# Reading an Antibody Interface with a DNA Packaging Protein

The target, a DNA packaging protein: MLTLELEEVKNRLRVDHDFDDDEILGLIQASEQEIQGAVSGYGKANTFYKGNALYNLAVINQVGHHYENRSITSQFAKHNVAPSSLALIQSLRGAYALWKSEGSNIE

The starting antibody Fv: VH: EVQLVQSGAEVKKPGSSVKVSCKASGGIFRYYLMSWVRQAPGQGLEWMGGIIPILGTTNYAQKFQGRVTITADESTSTAYMELSSLRSEDTAVYYCARQSIFPRPSSNDAASWGQGTLVTVSS VL: NFMLTQPHSVSESPGKTVTISCTRSSGNIGFANVYWYQQRPGSAPTTVIYRDDQRASGVPDRFSGSIDSSSNSASLTISGLKTEDEADYYCQSNNISFKYVVFGGGTKLTVL

Predicted complex (target, then binder):
Amino acid sequence: MLTLELEEVKNRLRVDHDFDDDEILGLIQASEQEIQGAVSGYGKANTFYKGNALYNLAVINQVGHHYENRSITSQFAKHNVAPSSLALIQSLRGAYALWKSEGSNIE
Amino acid sequence: EVQLVQSGAEVKKPGSSVKVSCKASGGIFRYYLMSWVRQAPGQGLEWMGGIIPILGTTNYAQKFQGRVTITADESTSTAYMELSSLRSEDTAVYYCARQSIFPRPSSNDAASWGQGTLVTVSS
Amino acid sequence: NFMLTQPHSVSESPGKTVTISCTRSSGNIGFANVYWYQQRPGSAPTTVIYRDDQRASGVPDRFSGSIDSSSNSASLTISGLKTEDEADYYCQSNNISFKYVVFGGGTKLTVL
């Protein structure tokens, strides 16, 4: 599920060229899988992630983390979640629990 | 049930400032975008800026950057908008509006509007 | 930044159907939510549609919202038009980081 536009991600990364477009798209897909896996599991809660400000920012930060590591330290790149995304993941877990709870309590 | 209640109408002189409040009841305050939107007589809706308490972010429309300050007090579930250096063209109704920053299965997901606060700027 | 473009006015007869468009100038409209607001003269706006296609509480099911990704637009459709539907209608959306919120210019609906 795509929640991010390439152009908006490039603006966040301050990338003003097109050379890395295919790589950035791949990083978006990988980052979405990483964030969803940390919260709900990949593909298990698609309606929760659509238009979700916490999720969108977590994915953007994660793409930025991977993109920065690719340019200077690619052979030493970490596969860990960015520190800024870790805080958002914790907020997302709280929001996800509320989303599930409200679905159970209402109908 | 969500209610947004704004402070009362104000009459101001050019060059002064105004601060409008918006108290929210219902829902979990930190999970919302609180926006300020104004409407001059006979005109459309114009977004001024907004605050998302859980993210700690405040954003302003470029037109108002430098003159508007938006804050929130989570303990009282109240958002504030202050507009400085008032001019006659700032005469408008100022609305607060609330929308959830993520999908909710409950009725708390619907966007809500305050009743509006008329600010009149006249010499 | 982007713009949302609406027709300035639309009119239709009671009992008929009208569709109000909202076209986004840049960025994919499907990555953010679209809201539709109704405003009668002298009143605050009220929400009729949230998150693209969800009706707010108390809104009749003759109001519906939809997204067309191919034209990068949203639509508000009102069937079975009634005279009380005469109002101004605004669409609203945001960029994916919620840094910018944009309103359409508004559409005056006249029921003749």
């Amino acid at each position: 599920m795509l929640t991010l536009e390439l152009e908006e991600v490039k603006n966040r990364l301050r990338v003003d060229h097109d050379f890395d477009d295919d790589e950035i798209l791949g990083l978006i897909q990988a980052s979405e899988q990483e964030i969803q896996g940390a919260v709900s599991g990949y593909g298990k809660a698609n309606t929760f992630y659509k238009g979700n400000a916490l999720y969108n920012l977590a994915v953007i930060n994660q793409v930025g983390h991977h993109y920065e590591n690719r340019s200077i330290t690619s052979q030493f790149a970490k596969h860990n979640v960015a520190p800024s995304s870790l805080a958002l993941i914790q907020s997302l877990r709280g929001a996800y629990a509320l989303w599930k709870s409200e679905g159970s309590n209402i109908e | 049930e969500v209610q947004l209640v704004q402070s009362g109408a104000e009459v101001k002189k050019p060059g002064s400032s105004v601060k409008v409040s918006c108290k929210a009841s219902g829902g979990i305050f930190r999970y919302y975008l609180m926006s300020w939107v104004r409407q001059a007589p006979g005109q459309g809706l114009e977004w001024m800026g907004g605050i998302i308490p859980i993210l700690g972010t405040t954003n302003y429309a470029q037109k108002f950057q430098g003159r508007v300050t938006i804050t929130a007090d989570e303990s009282t579930s109240t958002a504030y908008m202050e507009l400085s250096s008032l001019r006659s063209e700032d005469t408008a109704v100022y609305y607060c509006a609330r929308q959830s920053i993520f999908p909710r299965p409950s009725s708390n997901d619907a966007a809500s509007w305050g009743q509006g606060t008329l600010v009149t700027v006249s010499s | 930044n982007f713009m949302l473009t609406q027709p300035h006015s639309v009119s239709e007869s009671p009992g008929k159907t009208v569709t109000i468009s909202c076209t986004r100038s840049s960025g994919n409209i499907g990555f953010a939510n679209v809201y539709w607001y109704q405003q009668r003269p002298g009143s605050a706006p009220t929400t009729v549609i949230y998150r693209d296609d969800q009706r707010a509480s108390g809104v009749p099911d003759r109001f519906s919202g939809s997204i067309d990704s191919s034209s990068n637009s949203a639509s508000l459709t009102i069937s079975g038009l009634k005279t009380e539907d005469e109002a101004d209608y605004y669409c609203q959306s945001n960029n994916i980081s919620f840094k910018y919120v944009v309103f359409g210019g508004g559409t005056k609906l006249t029921v003749l």

The site combines helical target residues, including E8, F48, A53, L54, N56, A95, L98 and E102, with loop residues such as L2 to E5 and K50 to N52. Antibody residues carry the prefix VH or VL, and unprefixed residues belong to the target. Numbering runs sequentially along each chain.

All structures and outcomes here come from computing and comparing modelled complexes, with nothing measured. Each mutant is judged against the baseline, the best design so far.

## 1. VH position 102

What happens if we change F to V at position 102, in CDR-H3?

Prediction: Stability stays about the same, and the baseline stands. The ring lies against F48, N52 and A95, whereas valine touches N52 and L54. The salt bridge from VH R104 to E102 also disappears, so neither it nor the ring seems essential.

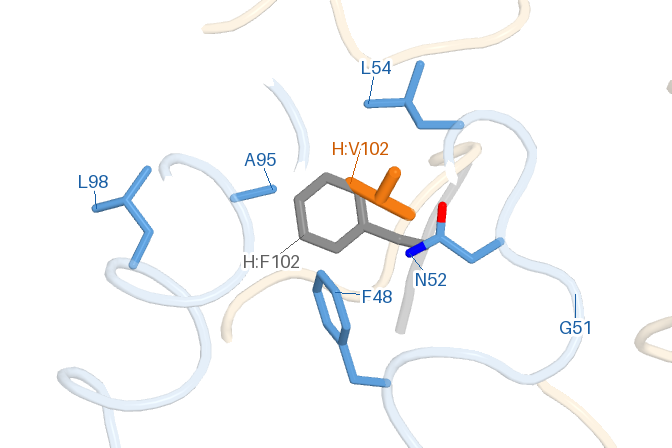
VH F to V at position 102 near F48, N52, L54 and A95, with the old side chain gray, the new one orange and target residues blue. Each close-up shows one of several predicted models, with close polar atoms joined by dashes; only those that persist from model to model count as bonds in the text.

## 2. VH positions 102 and 103, VL positions 27 and 98

Can we combine F to M at position 102 and P to K at position 103 in VH with G to Q at position 27 and F to L at position 98 in VL?

Prediction: This mutant is predicted to destabilize the complex greatly and is set aside. In the baseline, VH F102 and VH P103 both meet F48, and VL F98 meets A53. The mutant cannot be placed reliably, and no single change can be blamed.

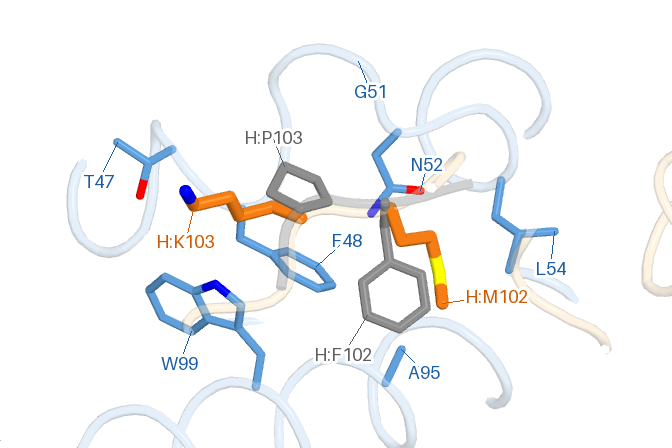
VH F to M at position 102 and P to K at position 103, near F48, N52 and A95.

## 3. VH position 55

Does L to V at position 55, in CDR-H2, matter?

Prediction: Hardly any shift in stability is expected, so leucine stays. It rests on L54 and L57, which the shorter valine only grazes. Close packing here appears to contribute little.

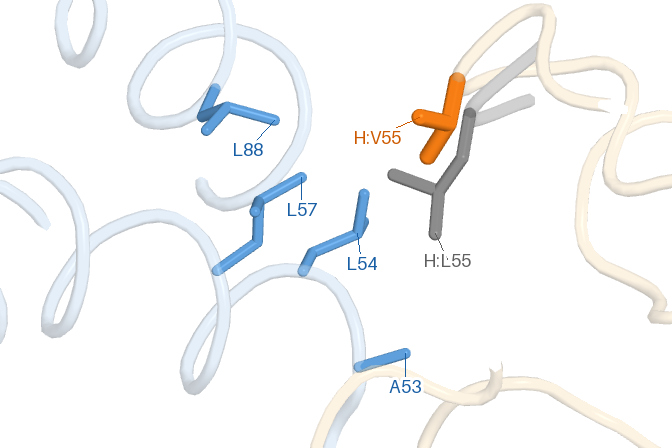
VH L to V at position 55, beside L54 and L57.

## 4. VL position 28

What follows from N to G at position 28, in CDR-L1?

Prediction: Glycine is predicted to stabilize the complex and enters the baseline. Asparagine's packing against E5 goes, but the backbone hydrogen bond to E5 survives. Elsewhere, VH P103 moves from F48 to W99, and A53 gains contact with VH L55 while losing its bond to VH I101. Glycine's flexibility may let the loop settle more comfortably.

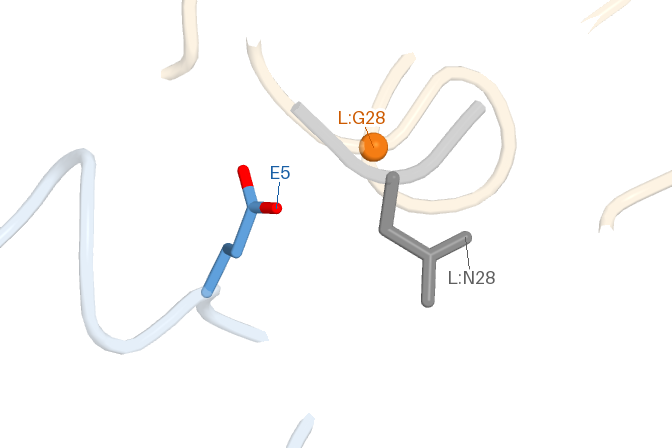
VL N to G at position 28, beside E5.

## 5. VL position 32

How about A to Y at position 32, in the same loop?

Prediction: The change is predicted to stabilize the complex, and we carry it forward. Alanine merely brushes K50, while tyrosine hydrogen-bonds to E5. The backbone of VL G30 also gains a bond to K50, although VL R24 loses a salt bridge with E8. The larger side chain may help seat the whole loop against this polar patch.

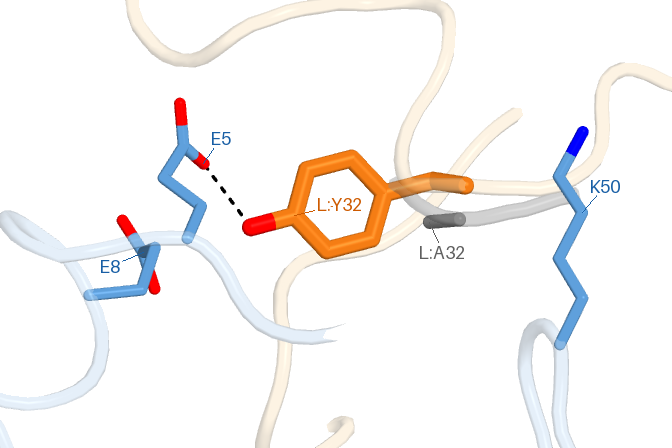
VL A to Y at position 32, with E5, E8 and K50.

## 6. VL position 27

What would you expect from G to K at position 27, also in CDR-L1?

Prediction: Lysine is predicted to destabilize the complex, so glycine remains. Glycine scarcely reaches E5, and lysine only skims E5 and E8, forming no salt bridge despite its charge. Several VH contacts rearrange, including the loss of VH I54 from L54, but the contacts offer no clear cause.

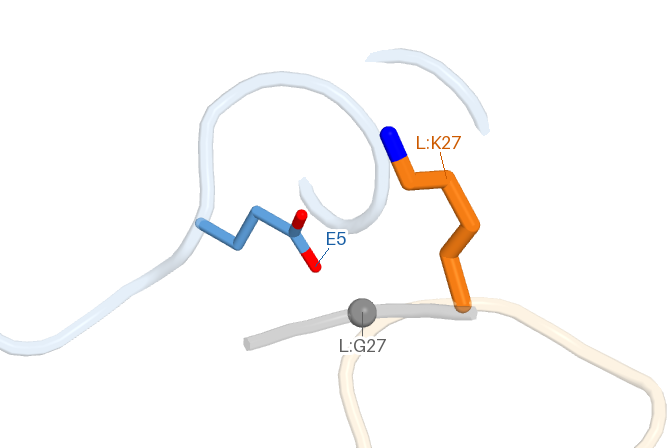
VL G to K at position 27, beside E5.

## 7. VH position 55, VL positions 30, 31 and 96

What if VH takes L to I at position 55, while VL takes G to L at position 30, F to S at position 31 and I to D at position 96?

Prediction: Strong destabilization is expected, and the baseline holds. Beforehand, VL F31 covers T3 to E5, and VL I96 nestles among L4, E8, N56 and I60. No dependable arrangement emerges afterward. Removing hydrophobic bulk and putting aspartate near E8 could both hurt, though their effects cannot be separated.

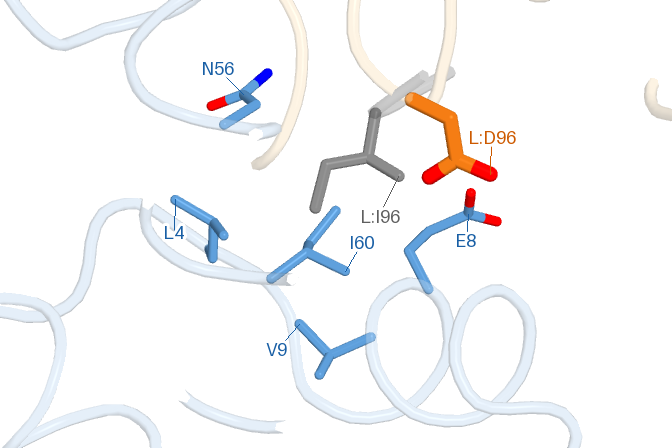
VL I to D at position 96, overlaid on the baseline's pose near L4, E8, N56 and I60.

## 8. VH position 55

How does L to V at position 55 fare in the present baseline?

Prediction: It leaves predicted stability essentially unchanged, and leucine is kept. Both side chains now contact A53 and L54, suggesting that either hydrophobic shape serves.

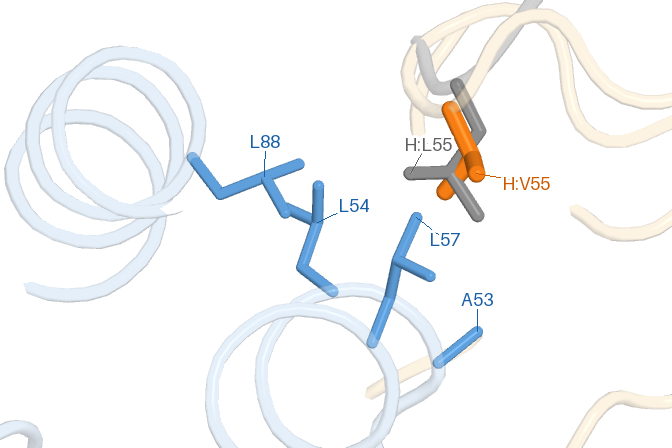
VH L to V at position 55, beside A53 and L54.

## 9. VH positions 101, 102 and 104, VL position 96

What comes of I to V at position 101, F to V at position 102 and R to T at position 104 in VH, plus I to H at position 96 in VL?

Prediction: Together they are predicted to stabilize the complex, and all four join the baseline. VH V101 trades contact with L54 for packing and a backbone-to-backbone hydrogen bond with A53. VH V102 takes up L54, leaving the ring's former partners F48, A95 and W99. VH T104 gives up the salt bridge to E102.

In CDR-L3, VL H96 still meets L4, E8 and N56 and loses I60. It adds hydrogen bonds to the backbone of E5 and, through its own backbone, to E8. The added bonds may outweigh the losses, but no change earns the credit alone.

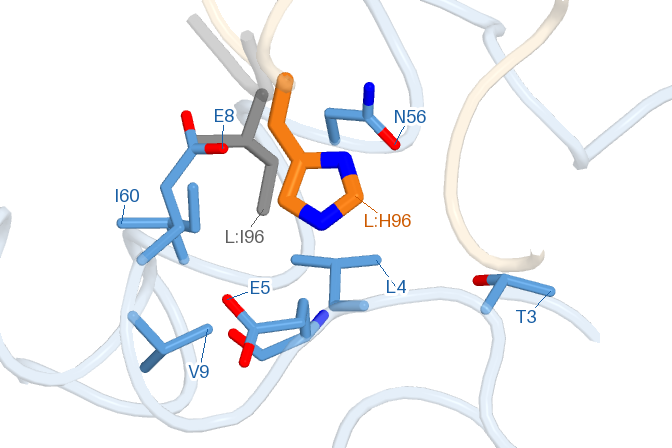
VL I to H at position 96, among L4, E5, E8, N56 and I60.

## 10. VL position 27

Where does G to V at position 27 take us?

Prediction: The modelled complex is about as stable as before, so glycine stays. Both residues barely reach E5. VL Y32 loses its bond and packing with E5, which suggests that this particular contact is dispensable here.

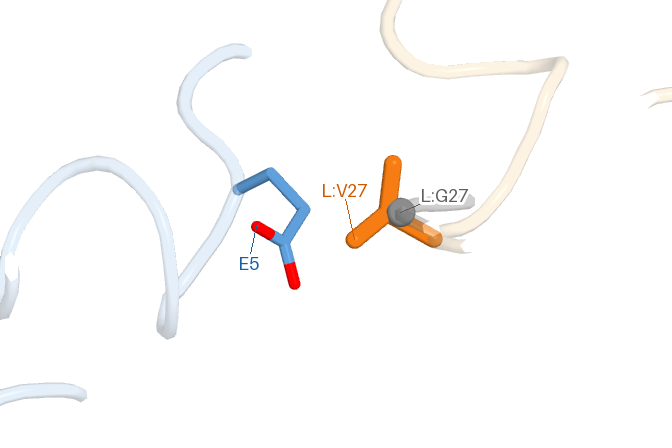
VL G to V at position 27, beside E5.

## 11. VL positions 27, 31, 32 and 98

What about G to A at position 27, F to V at position 31, Y to F at position 32 and F to I at position 98?

Prediction: The set is predicted to destabilize the complex severely and is dropped. In the baseline, VL F31 spans L2 to E5, VL Y32 bonds to E5 and E8, and VL F98 leans on A53. Losing two rings and a hydroxyl may erode that surface, but the mutant's placement is too uncertain to tell.

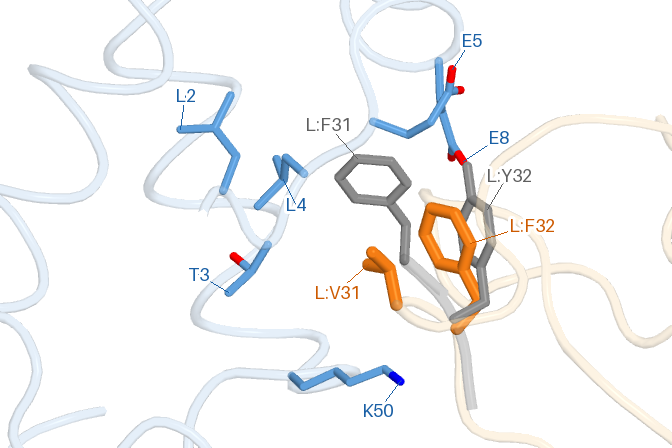
VL F to V at position 31 and Y to F at position 32, overlaid on the baseline's pose near L2 to E5, E8 and K50.

## 12. VL position 52

Does D to E at position 52, in CDR-L2, tip the balance?

Prediction: The effect on stability is about neutral, and aspartate is retained. Either acid forms a salt bridge with K50, so length seems unimportant. An added bond from VL R51 to the K50 backbone brings no evident benefit.

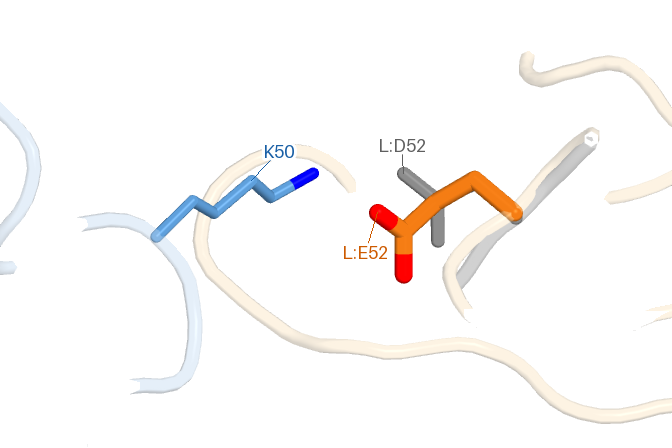
VL D to E at position 52, beside K50.

## 13. VH position 54

What does I to V at position 54, in CDR-H2, do?

Prediction: Computed stability holds steady, and the baseline keeps isoleucine. Both residues sit against the target's L54, so the extra methyl group appears unnecessary.

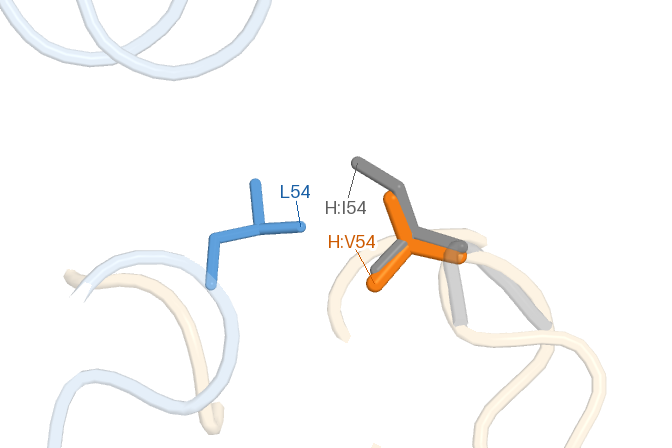
VH I to V at position 54, beside the target's L54.

## 14. VL position 96

How does the complex respond to H to L at position 96?

Prediction: It is expected to be similarly stable, so histidine remains. Leucine keeps L4, E8 and N56 as neighbors and reaches I60, but lacks the hydrogen bonds to E5 and N56. Hydrophobic packing may compensate for those bonds.

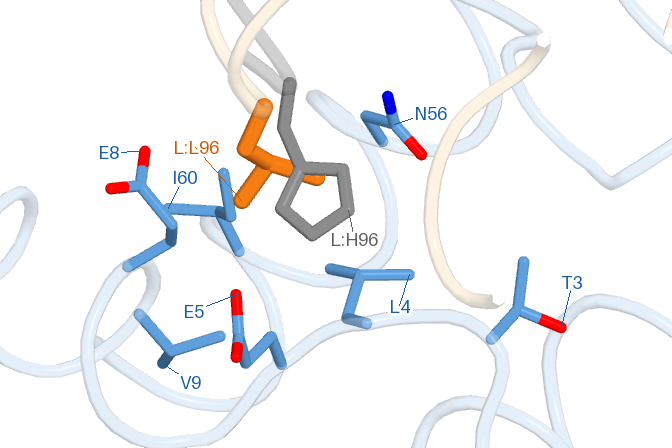
VL H to L at position 96, among L4, E8, N56 and I60.

## 15. VH position 104

What results from T to L at position 104, in CDR-H3?

Prediction: No appreciable difference in stability emerges, and threonine stays. It only grazes W99 and N105, much as leucine grazes L98 and W99. This position seems peripheral.

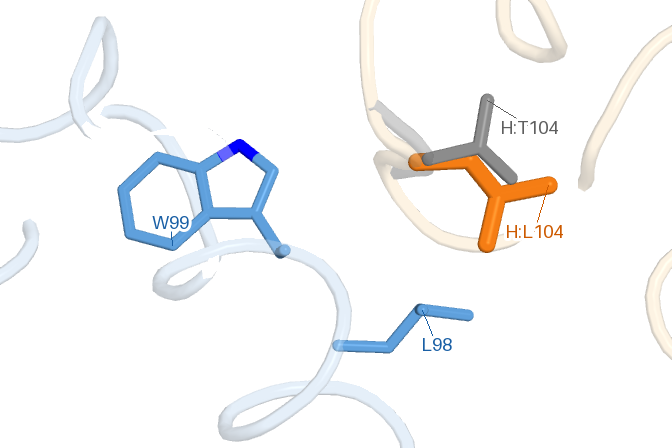
VH T to L at position 104, near L98 and W99.

## What this target wants

The best design overall is mutant 9: VH: EVQLVQSGAEVKKPGSSVKVSCKASGGIFRYYLMSWVRQAPGQGLEWMGGIIPILGTTNYAQKFQGRVTITADESTSTAYMELSSLRSEDTAVYYCARQSVVPTPSSNDAASWGQGTLVTVSS VL: NFMLTQPHSVSESPGKTVTISCTRSSGGIGFYNVYWYQQRPGSAPTTVIYRDDQRASGVPDRFSGSIDSSSNSASLTISGLKTEDEADYYCQSNNHSFKYVVFGGGTKLTVL

It carries VH V101, VH V102, VH T104, VL G28, VL Y32 and VL H96. Its interface is modelled with confidence, and its complex is predicted to be far more stable than the starting one.

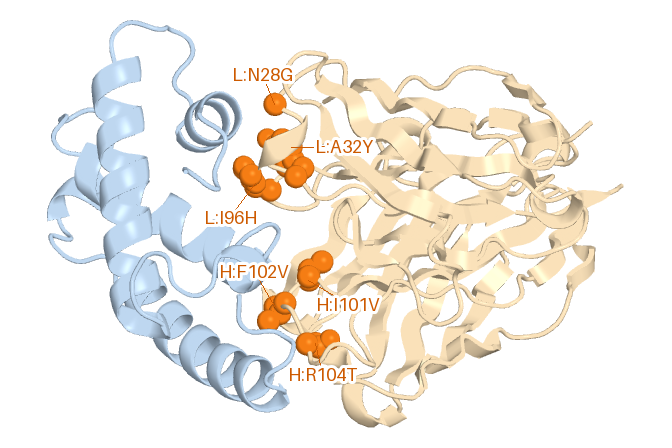
The final complex, with the target pale blue, the antibody pale orange and side chains that differ from the start as orange spheres.

Along the target's L2 to E8 stretch, the predictions favor aromatic VL F31 and VL Y32, with glycine at VL 28 and histidine or leucine at VL 96. Either acid at VL 52 pairs with K50. Around A53 and L54, modest hydrophobic side chains suffice at VH 54, 55, 101 and 102, while VH P103 meets F48 and VL F98 meets A53. A salt bridge from VH 104 appears optional.

The predictions disfavor lysine at VL 27. They also argue against replacing several interface residues together when VL F31 or VL F98 is among them, although the individual costs remain unresolved.